# Covering a helical, greasy-and-charged patch on a bacterial acetyltransferase domain

The surface covered here is mostly helical. Its middle is greasy, with two phenylalanines and several aliphatic side chains, and charged and polar residues lie around it. A binder has to fill the greasy part and answer the charges.

The target is an N-acetyltransferase domain-containing protein from bacteria, a family that moves acetyl groups from acetyl-CoA onto other molecules. The binder is a 71-residue minibinder made of three helices. No laboratory data stand behind this account: the structures are computed, and each effect is judged by how a structure prediction model scores the interface.

Target sequence: MDNELILKKVDESNFIECFNLKLGCGQDKFVSHPIRSLAQAYVYYNQCTPFAIYKETTIVGYVMVIYDYDEETYNIWHLMIDEKYQGKGYGTEAVKLCIEYIKSKPFGKSNDIILTCSIENSHAMHIYEKLGFIDTNKRDDDEIIMKLVI

Starting binder sequence: MTYDDLLLEFFRVTQIRDDEERAEAARRNIRQIAAFLEENPDYPPEARENLREASDILIQMVEDYEERASQ

In silico complex, binder last:
Amino acid sequence: MDNELILKKVDESNFIECFNLKLGCGQDKFVSHPIRSLAQAYVYYNQCTPFAIYKETTIVGYVMVIYDYDEETYNIWHLMIDEKYQGKGYGTEAVKLCIEYIKSKPFGKSNDIILTCSIENSHAMHIYEKLGFIDTNKRDDDEIIMKLVI
Amino acid sequence: MTYDDLLLEFFRVTQIRDDEERAEAARRNIRQIAAFLEENPDYPPEARENLREASDILIQMVEDYEERASQ
Repeated sequence: MDNELILKKVDESNFIECFNLKLGCGQDKFVSHPIRSLAQAYVYYNQCTPFAIYKETTIVGYVMVIYDYDEETYNIWHLMIDEKYQGKGYGTEAVKLCIEYIKSKPFGKSNDIILTCSIENSHAMHIYEKLGFIDTNKRDDDEIIMKLVI
Repeated sequence: MTYDDLLLEFFRVTQIRDDEERAEAARRNIRQIAAFLEENPDYPPEARENLREASDILIQMVEDYEERASQ
């Protein structure tokens, strides 16, 4: 294994540090603030897991996995890597870890994983394509909906 | 209460599974946030906005509970 990242569930010990994660200039328009992500966790508490992304003992990012019982799909939402840690492949490794978590079927049994990225974020789109996500050609405003079947 | 205390309380409210208990804790946290914002008008704007967003979420929790309890 060539990555050293760990996903840990958000809890009292890391909650506030997740809110202090910072994006680079111009990137904050692509990612929801973690407090809004956690509000969705309240609504969907039986179907989502918010994660802090760790490199050793340091939080480097945040991501949420959520299951849509109506659509029967897993979703990777609100992935962000702190600006100090960008460009190191951590976003790619975080998505790989989310995929492994989803393979354990923590909620429903679906093999479908959905994520979205801004049409303006070609870097993220390229990363997801390398991981096997395919553009569904569906759009939600200026977001591209991509799908991986595991 | 400090800024950190208010957000930790918000997190703890989201973890309460009993609907009535969660609503009561949410109402308390809303009041605490309101008092903090009134007492600290010059606190950094980003932090004040975080507290407003948390308060909006808590208010929705209370409203959802009151609607269900009235049926």

On the target, Phe15, Ile16, Phe19, Ile35, Leu38 and Ala39 make up most of the greasy area. Glu12, Lys22 and Arg36 bring charge, and Tyr42 and Tyr45 add aromatic rings. In the starting model, binder helix 1 supplies most of the contacts, helix 3 runs alongside, and Arg22 of helix 2 touches the target's Tyr42. Each variant below is compared with the reference, meaning the best design so far.

## Phe15, Ile35 and Ile16

The first variant carries F11G, in binder helix 1. It is inferior by the score, so the starting design remains the reference. Phe11 lies against the target's Val10, Asp11, Glu12 and Phe15, whereas the model cannot place Gly11 reliably. The likely reason is size: glycine has no side chain with which to cover Phe15.

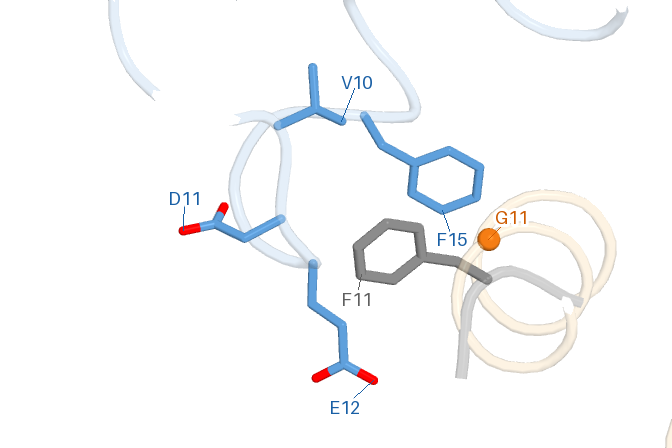
Close-up of F11G, with the old side chain in gray, the new one in orange and the target's Val10, Asp11, Glu12 and Phe15 in blue. Dashes in these pictures mark polar contacts in a single prediction; some don't hold up in repeat predictions, and the text doesn't count them.

A54V changes a helix 3 residue beside the target's Ile35. By the score this variant is superior, and it becomes the reference. Ala54 makes only slight contact with Ile35; Val54 touches both Ile35 and Phe19, still lightly. Nearby, the binder's Phe10 now rests on Ile35 and its Asn50 on Phe19. A plausible reason is that valine offers a little more greasy surface than alanine.

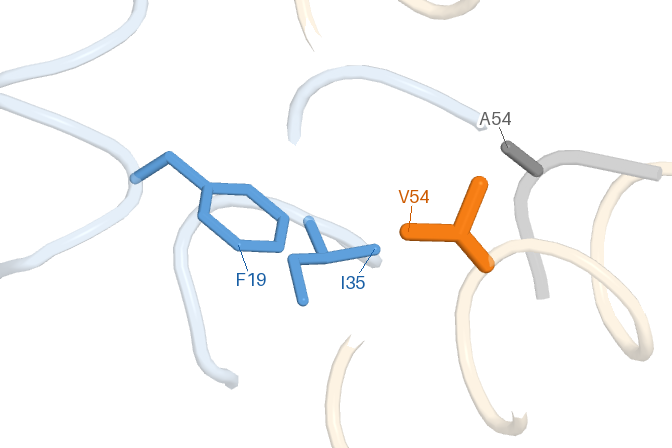
Close-up of A54V beside the target's Phe19 and Ile35.

D4T sits near the start of helix 1. The variant is far inferior by the score, and the reference stands. Asp4 leans on the target's Ile16, and Thr4 has no reliable position in the model. Losing one modest contact does not explain so large a drop.

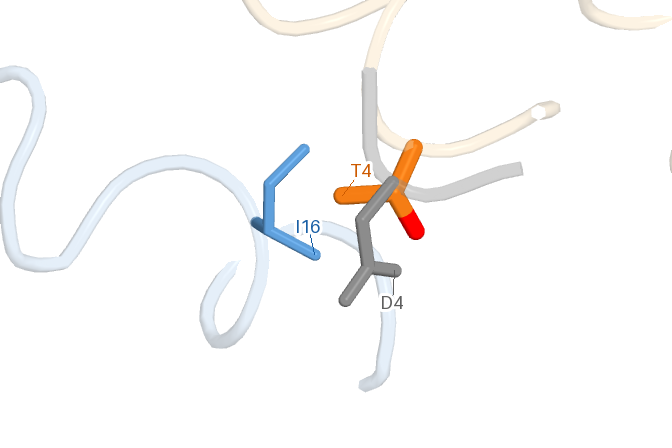
Close-up of D4T beside the target's Ile16.

## From Val10 to Leu38

The next variant combines F11W and T14I in helix 1 with I57V in helix 3. Together they are superior by the score and are carried forward. Trp11 keeps all of Phe11's neighbors and adds the target's Leu38. Ile14 settles on Leu38 and Ala39, which Thr14 only grazed, while Val57 keeps Arg36 but gives up Ala39. The binder's Arg12 also loses its salt bridge with the target's Glu12. Added greasy surface near Leu38 may outweigh that loss, but the three replacements are not separated.

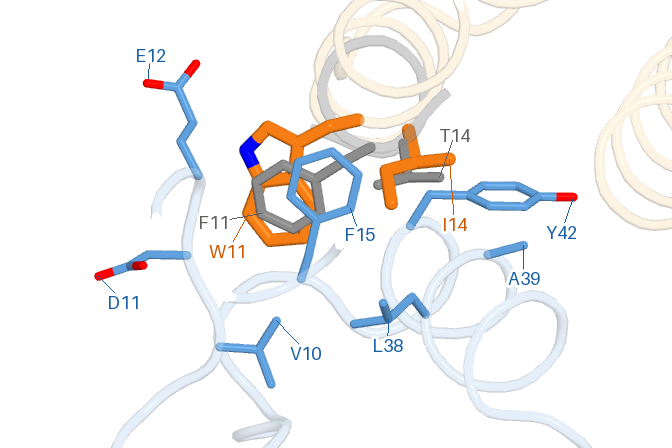
Close-up of F11W and T14I around the target's Val10, Asp11, Glu12, Phe15, Leu38, Ala39 and Tyr42.

W11H, R22T and V57M come together in another variant. It ranks far inferior by the score, leaving the reference unchanged. In the reference, Trp11 covers the stretch from Val10 to Leu38, Arg22 touches Tyr42, and Val57 touches Arg36, all on the target. None of the three new side chains is placed with confidence. Histidine is smaller and more polar than tryptophan, which may contribute, but the blame cannot be divided.

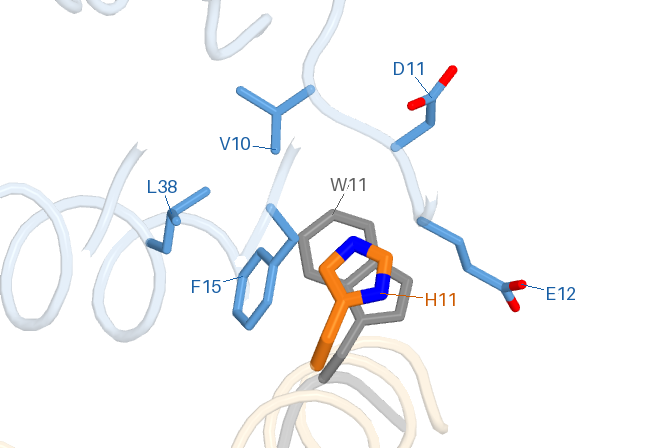
Close-up of W11H beside the target's Val10, Asp11, Glu12, Phe15 and Leu38.

W11Y tests the same helix 1 position alone. The result is inferior by the score, and Trp11 stays. Tyr11 still packs against the target's Asp11, Glu12 and Phe15, and its side chain hydrogen-bonds to the backbone of Val10. Arg12 even regains its salt bridge with Glu12. What disappears is the contact with Leu38, probably because tyrosine is smaller than tryptophan.

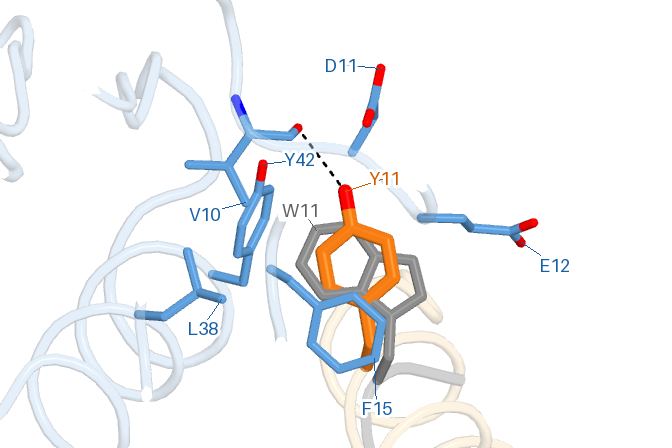
Close-up of W11Y beside the target's Val10, Asp11, Glu12, Phe15, Leu38 and Tyr42.

L7W, F10L and R17L form a variant that spans helix 1 and the loop after it. Scored against the reference, it is far inferior and is dropped. Leu7 had covered the target's Phe15, Ile16 and Phe19, Phe10 had covered Phe19 and Ile35, and Arg17 had lain on Tyr45. The model gives no dependable position for any of the replacements, so nothing shows which one does the harm.

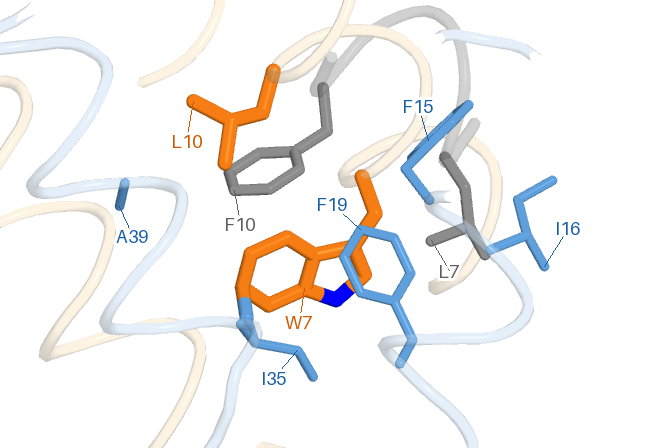
Close-up of L7W and F10L beside the target's Phe15, Ile16, Phe19, Ile35 and Ala39.

## Lys22, Phe19 and Tyr42

E46D shortens an acidic side chain in helix 3. This variant is superior by the score and becomes the reference. Glu46 both packs on the target's Lys22 and forms a salt bridge with it; Asp46 keeps the salt bridge but not the packing. The negative charge still suits lysine, yet these contacts do not explain why the shorter acid scores higher.

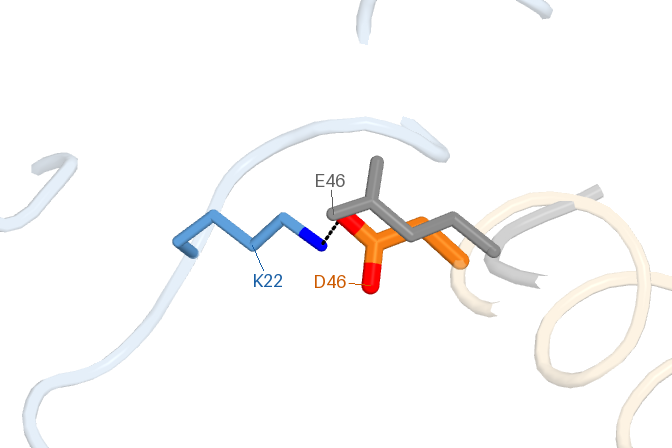
Close-up of E46D beside the target's Lys22.

F10L now appears alone, in helix 1. It is far inferior by the score, and Phe10 remains. Phe10 sits on the target's Phe19 and Ile35, while Leu10 touches Phe15 instead. The binder's Arg22 and Met61 gain contact with Tyr42, but Trp11 and Gln15 lose theirs. The probable reason is that leucine lacks the broad aromatic ring that covers Phe19 and Ile35.

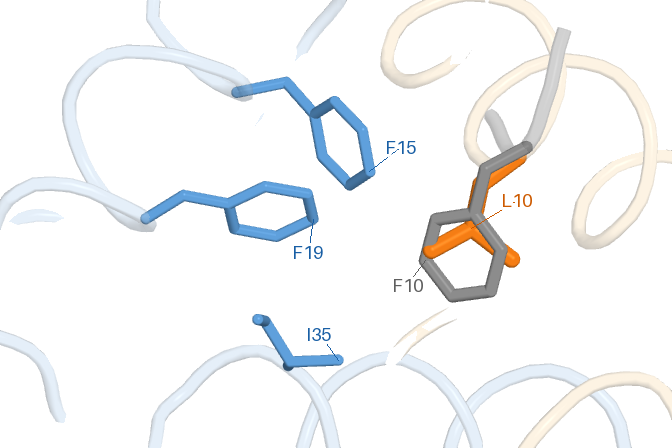
Close-up of F10L beside the target's Phe15, Phe19 and Ile35.

Q15V swaps a polar helix 1 residue for a greasy one. The variant is far inferior by the score and is set aside. Gln15 and Val15 both pack against the target's Tyr42, so the contacts offer no explanation.

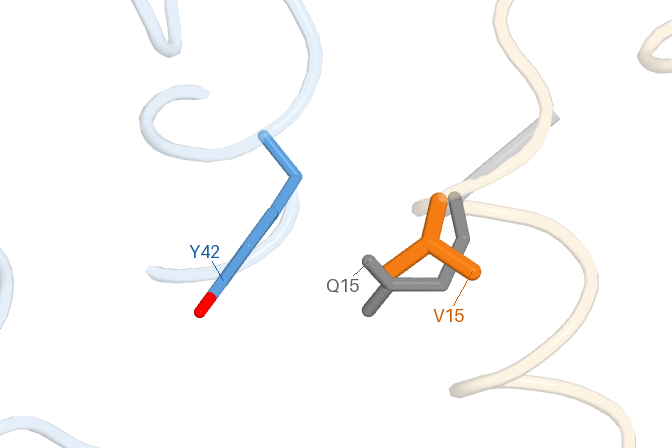
Close-up of Q15V beside the target's Tyr42.

Q15E puts a negative charge at the same place. It too is inferior by the score, though by less than the valine, and Gln15 is kept. Glu15 only brushes the target's Tyr42. That weaker contact cannot be the whole story, since valine kept the contact and fared worse.

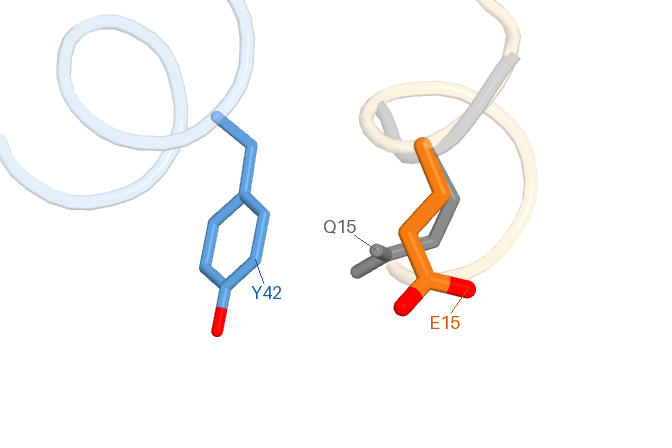
Close-up of Q15E beside the target's Tyr42.

F10I, R17I and V54K are made together. The variant is far inferior by the score, so the reference holds. Phe10 had packed on the target's Phe19 and Ile35, Arg17 on Tyr45, and Val54 on Ile35. None of the replacements has a trustworthy position. A charged lysine beside greasy Ile35 is a poor match on general grounds, but its share of the loss is unknown.

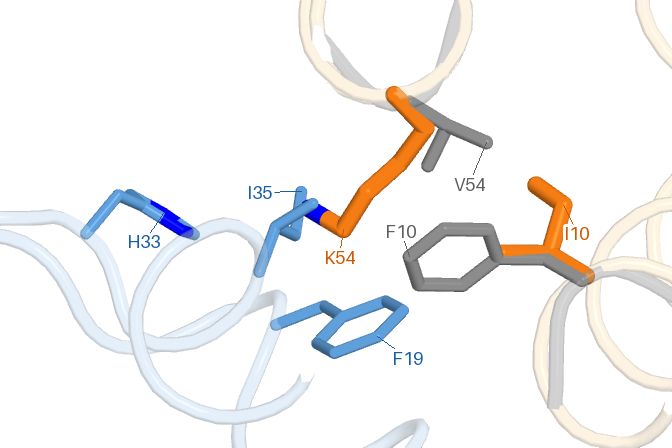
Close-up of V54K and F10I, with the variant laid onto the earlier design's pose, near the target's Phe19, His33 and Ile35.

## Phe15, Ile16 and Arg36

L8Y changes a helix 1 residue facing the target's Phe15. By the score the variant is superior, and Tyr8 enters the reference. Leu8 packs on Glu12 and Phe15, whereas Tyr8 packs on Phe15 and Ile16. The binder's Tyr3 also gains a hydrogen bond to the target's Asn20, while Leu7 lets go of Phe15. A larger side chain may suit this spot by spanning Phe15 and Ile16.

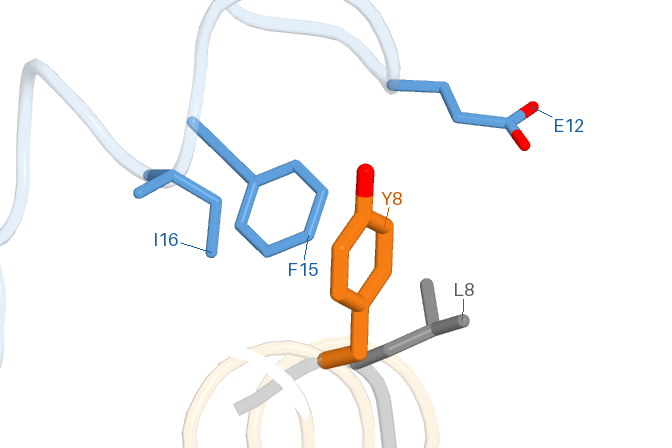
Close-up of L8Y beside the target's Glu12, Phe15 and Ile16.

L7M, F10K and Q15R are combined in helix 1. The variant is far inferior by the score and goes no further. Leu7 had rested on the target's Ile16 and Phe19, Phe10 on Phe19 and Ile35, and Gln15 lightly on Tyr42. All three new side chains lack a confident placement. Lysine would bring charge to the greasy site filled by Phe10, a likely but unisolated part of the loss.

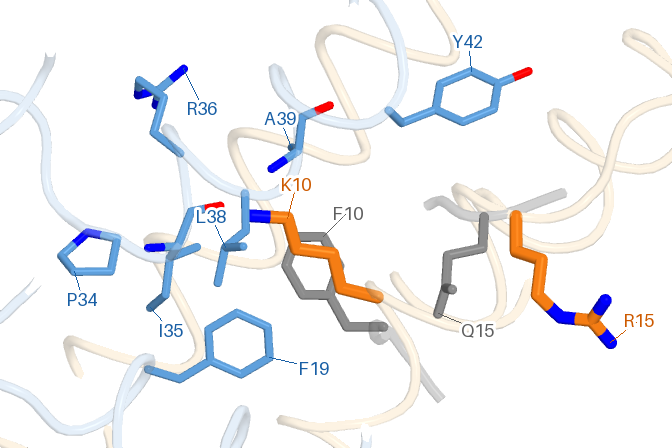
Close-up of F10K and Q15R, with the variant laid onto the earlier design's pose, near the target's Phe19, Pro34, Ile35, Arg36, Leu38, Ala39 and Tyr42.

Y8R in helix 1 joins A47Q and Q60E in helix 3. The trio is superior by the score and becomes the reference. Arg8 packs on the same target residues as Tyr8, Phe15 and Ile16. Position 47 has no steady contact before or after. Glu60 gains a salt bridge with the target's Arg36, where Gln60 had no steady contact. Opposite charges make that a reasonable source of benefit, though the replacements were not tried apart.

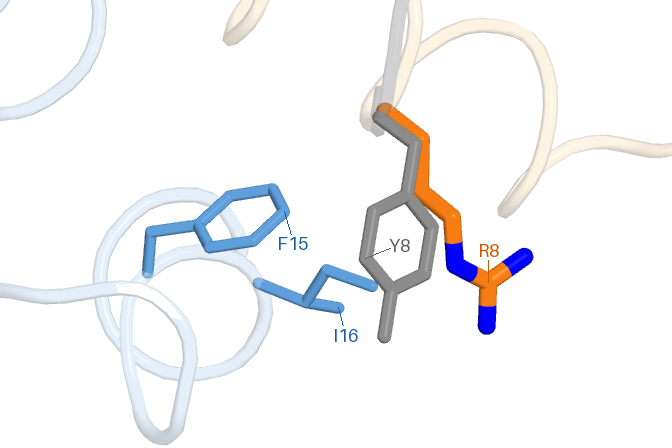
Close-up of Y8R beside the target's Phe15 and Ile16.

## Arg36, Ile35 and Asn20

Q15E, R22A and V57L span all three helices. This variant is far inferior by the score, and the reference is kept. Leu57 gains contact, packing on the target's Ile35, Arg36 and Ala39, and Glu15 packs on Tyr42. Yet Ala22 loses Arg22's contact with Tyr42, Phe10 leaves Ile35, and Trp11 loses both its hydrogen bond to Glu12 and its packing on Phe19. Those losses may outweigh the gains, but no single replacement can be blamed.

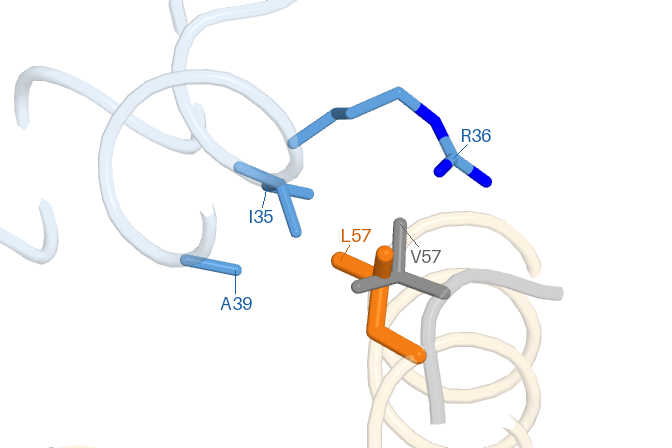
Close-up of V57L beside the target's Ile35, Arg36 and Ala39.

V57A trims the same helix 3 position on its own. It proves far inferior by the score, and Val57 stays. Val57 packs on the target's Arg36, while Ala57 only skims Arg36 and Ala39. Farther away, Tyr3 loses its hydrogen bond to Asn20, Asp4 its contact with Ile16, and Arg8 its contact with Phe15. Alanine is probably too small to fill this place.

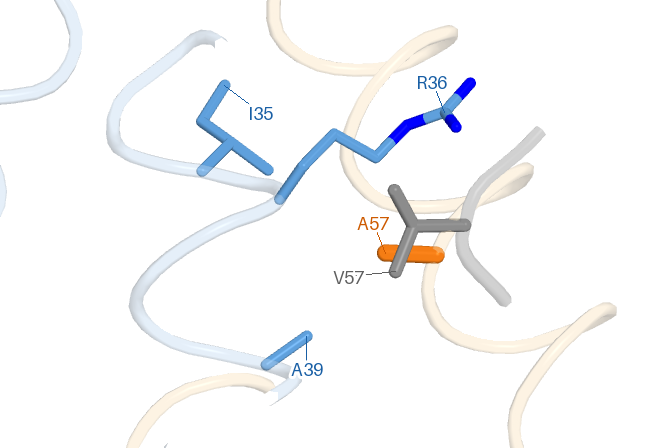
Close-up of V57A beside the target's Ile35, Arg36 and Ala39.

F10A removes most of the side chain at helix 1 position 10. The variant is far inferior by the score, and the reference does not change. Phe10 covers the target's Phe19 and Ile35; Ala10 makes only faint contact with Ile35. The binder's Asn50 and Glu53 also stop packing on Ile35. The small methyl group likely leaves much of this greasy site uncovered.

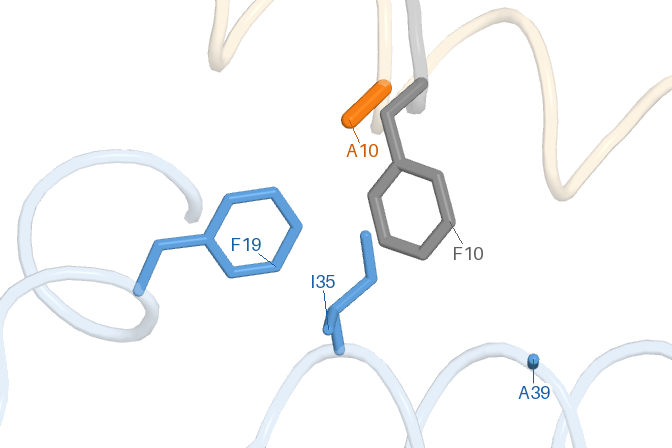
Close-up of F10A beside the target's Phe19, Ile35 and Ala39.

Y3S and R8Y in helix 1 are paired with D46W in helix 3. The combination is far inferior by the score and is not adopted. Ser3 loses Tyr3's hydrogen bond to the target's Asn20, and Trp46 packs on Asn20 instead of keeping Asp46's salt bridge with Lys22. Tyr8 holds the same contacts as Arg8. Losing the charge pairing with Lys22 is a plausible cost, but its weight cannot be isolated.

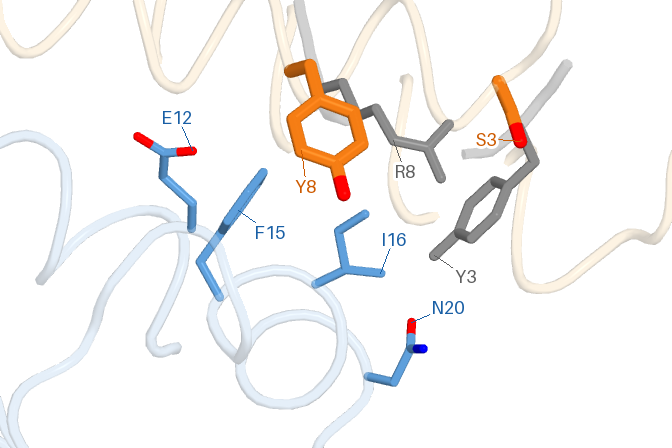
Close-up of R8Y and Y3S beside the target's Glu12, Phe15, Ile16 and Asn20.

## The whole interface

The best design overall is therefore the reference set by Y8R, A47Q and Q60E, which also carries A54V, F11W, T14I, I57V and E46D. It is far superior to the starting design by the score, and its interface is predicted with confidence.

Final binder sequence: MTYDDLLREFWRVIQIRDDEERAEAARRNIRQIAAFLEENPDYPPDQRENLREVSDVLIEMVEDYEERASQ

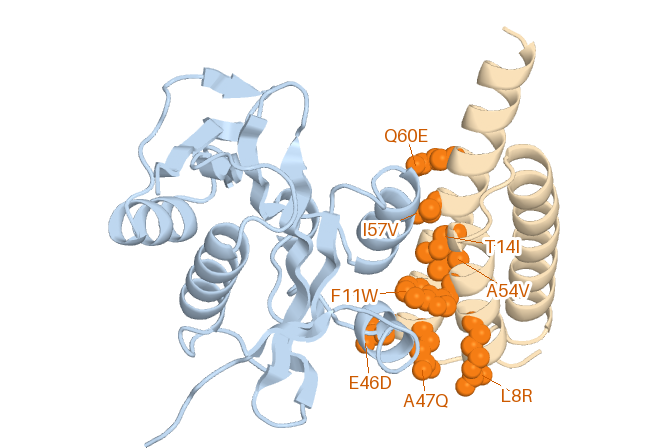
The whole final complex, with the target in pale blue, the binder in pale orange and the side chains that differ from the start as orange spheres.

## What this target wants from a binder

The predictions favor a large aromatic side chain at binder positions 10 and 11. Phe10 covers the target's Phe19 and Ile35, and both leucine and alanine fare much worse there when tried alone. At 11, tryptophan outscores tyrosine directly and reaches Leu38; its advantage over phenylalanine comes from a combined variant. Ile14 fits beside Leu38 and Ala39, with the same caution.

On helix 3, the predictions favor compact, greasy valine at 54 and 57. Alanine does worse at both, while the larger or charged alternatives were tried only in combinations. An acid at 46 pairs with the target's Lys22, with aspartate preferred to glutamate, and Glu60 may help by pairing with Arg36.

Position 8 favors a side chain that spans Phe15 and Ile16: tyrosine beats leucine, while arginine's edge over tyrosine is not isolated. Asp4 and Gln15 are best left alone, although their contacts do not say why. Keeping Arg17 and Arg22 near the target's two tyrosines also looks prudent, though their replacements were never tested alone.

What to avoid, on these predictions, is shrinking the side chains that cover the greasy center. Placing charge there also looks risky, though that was tried only alongside other changes. Extra contact at one position is no guarantee of a better score.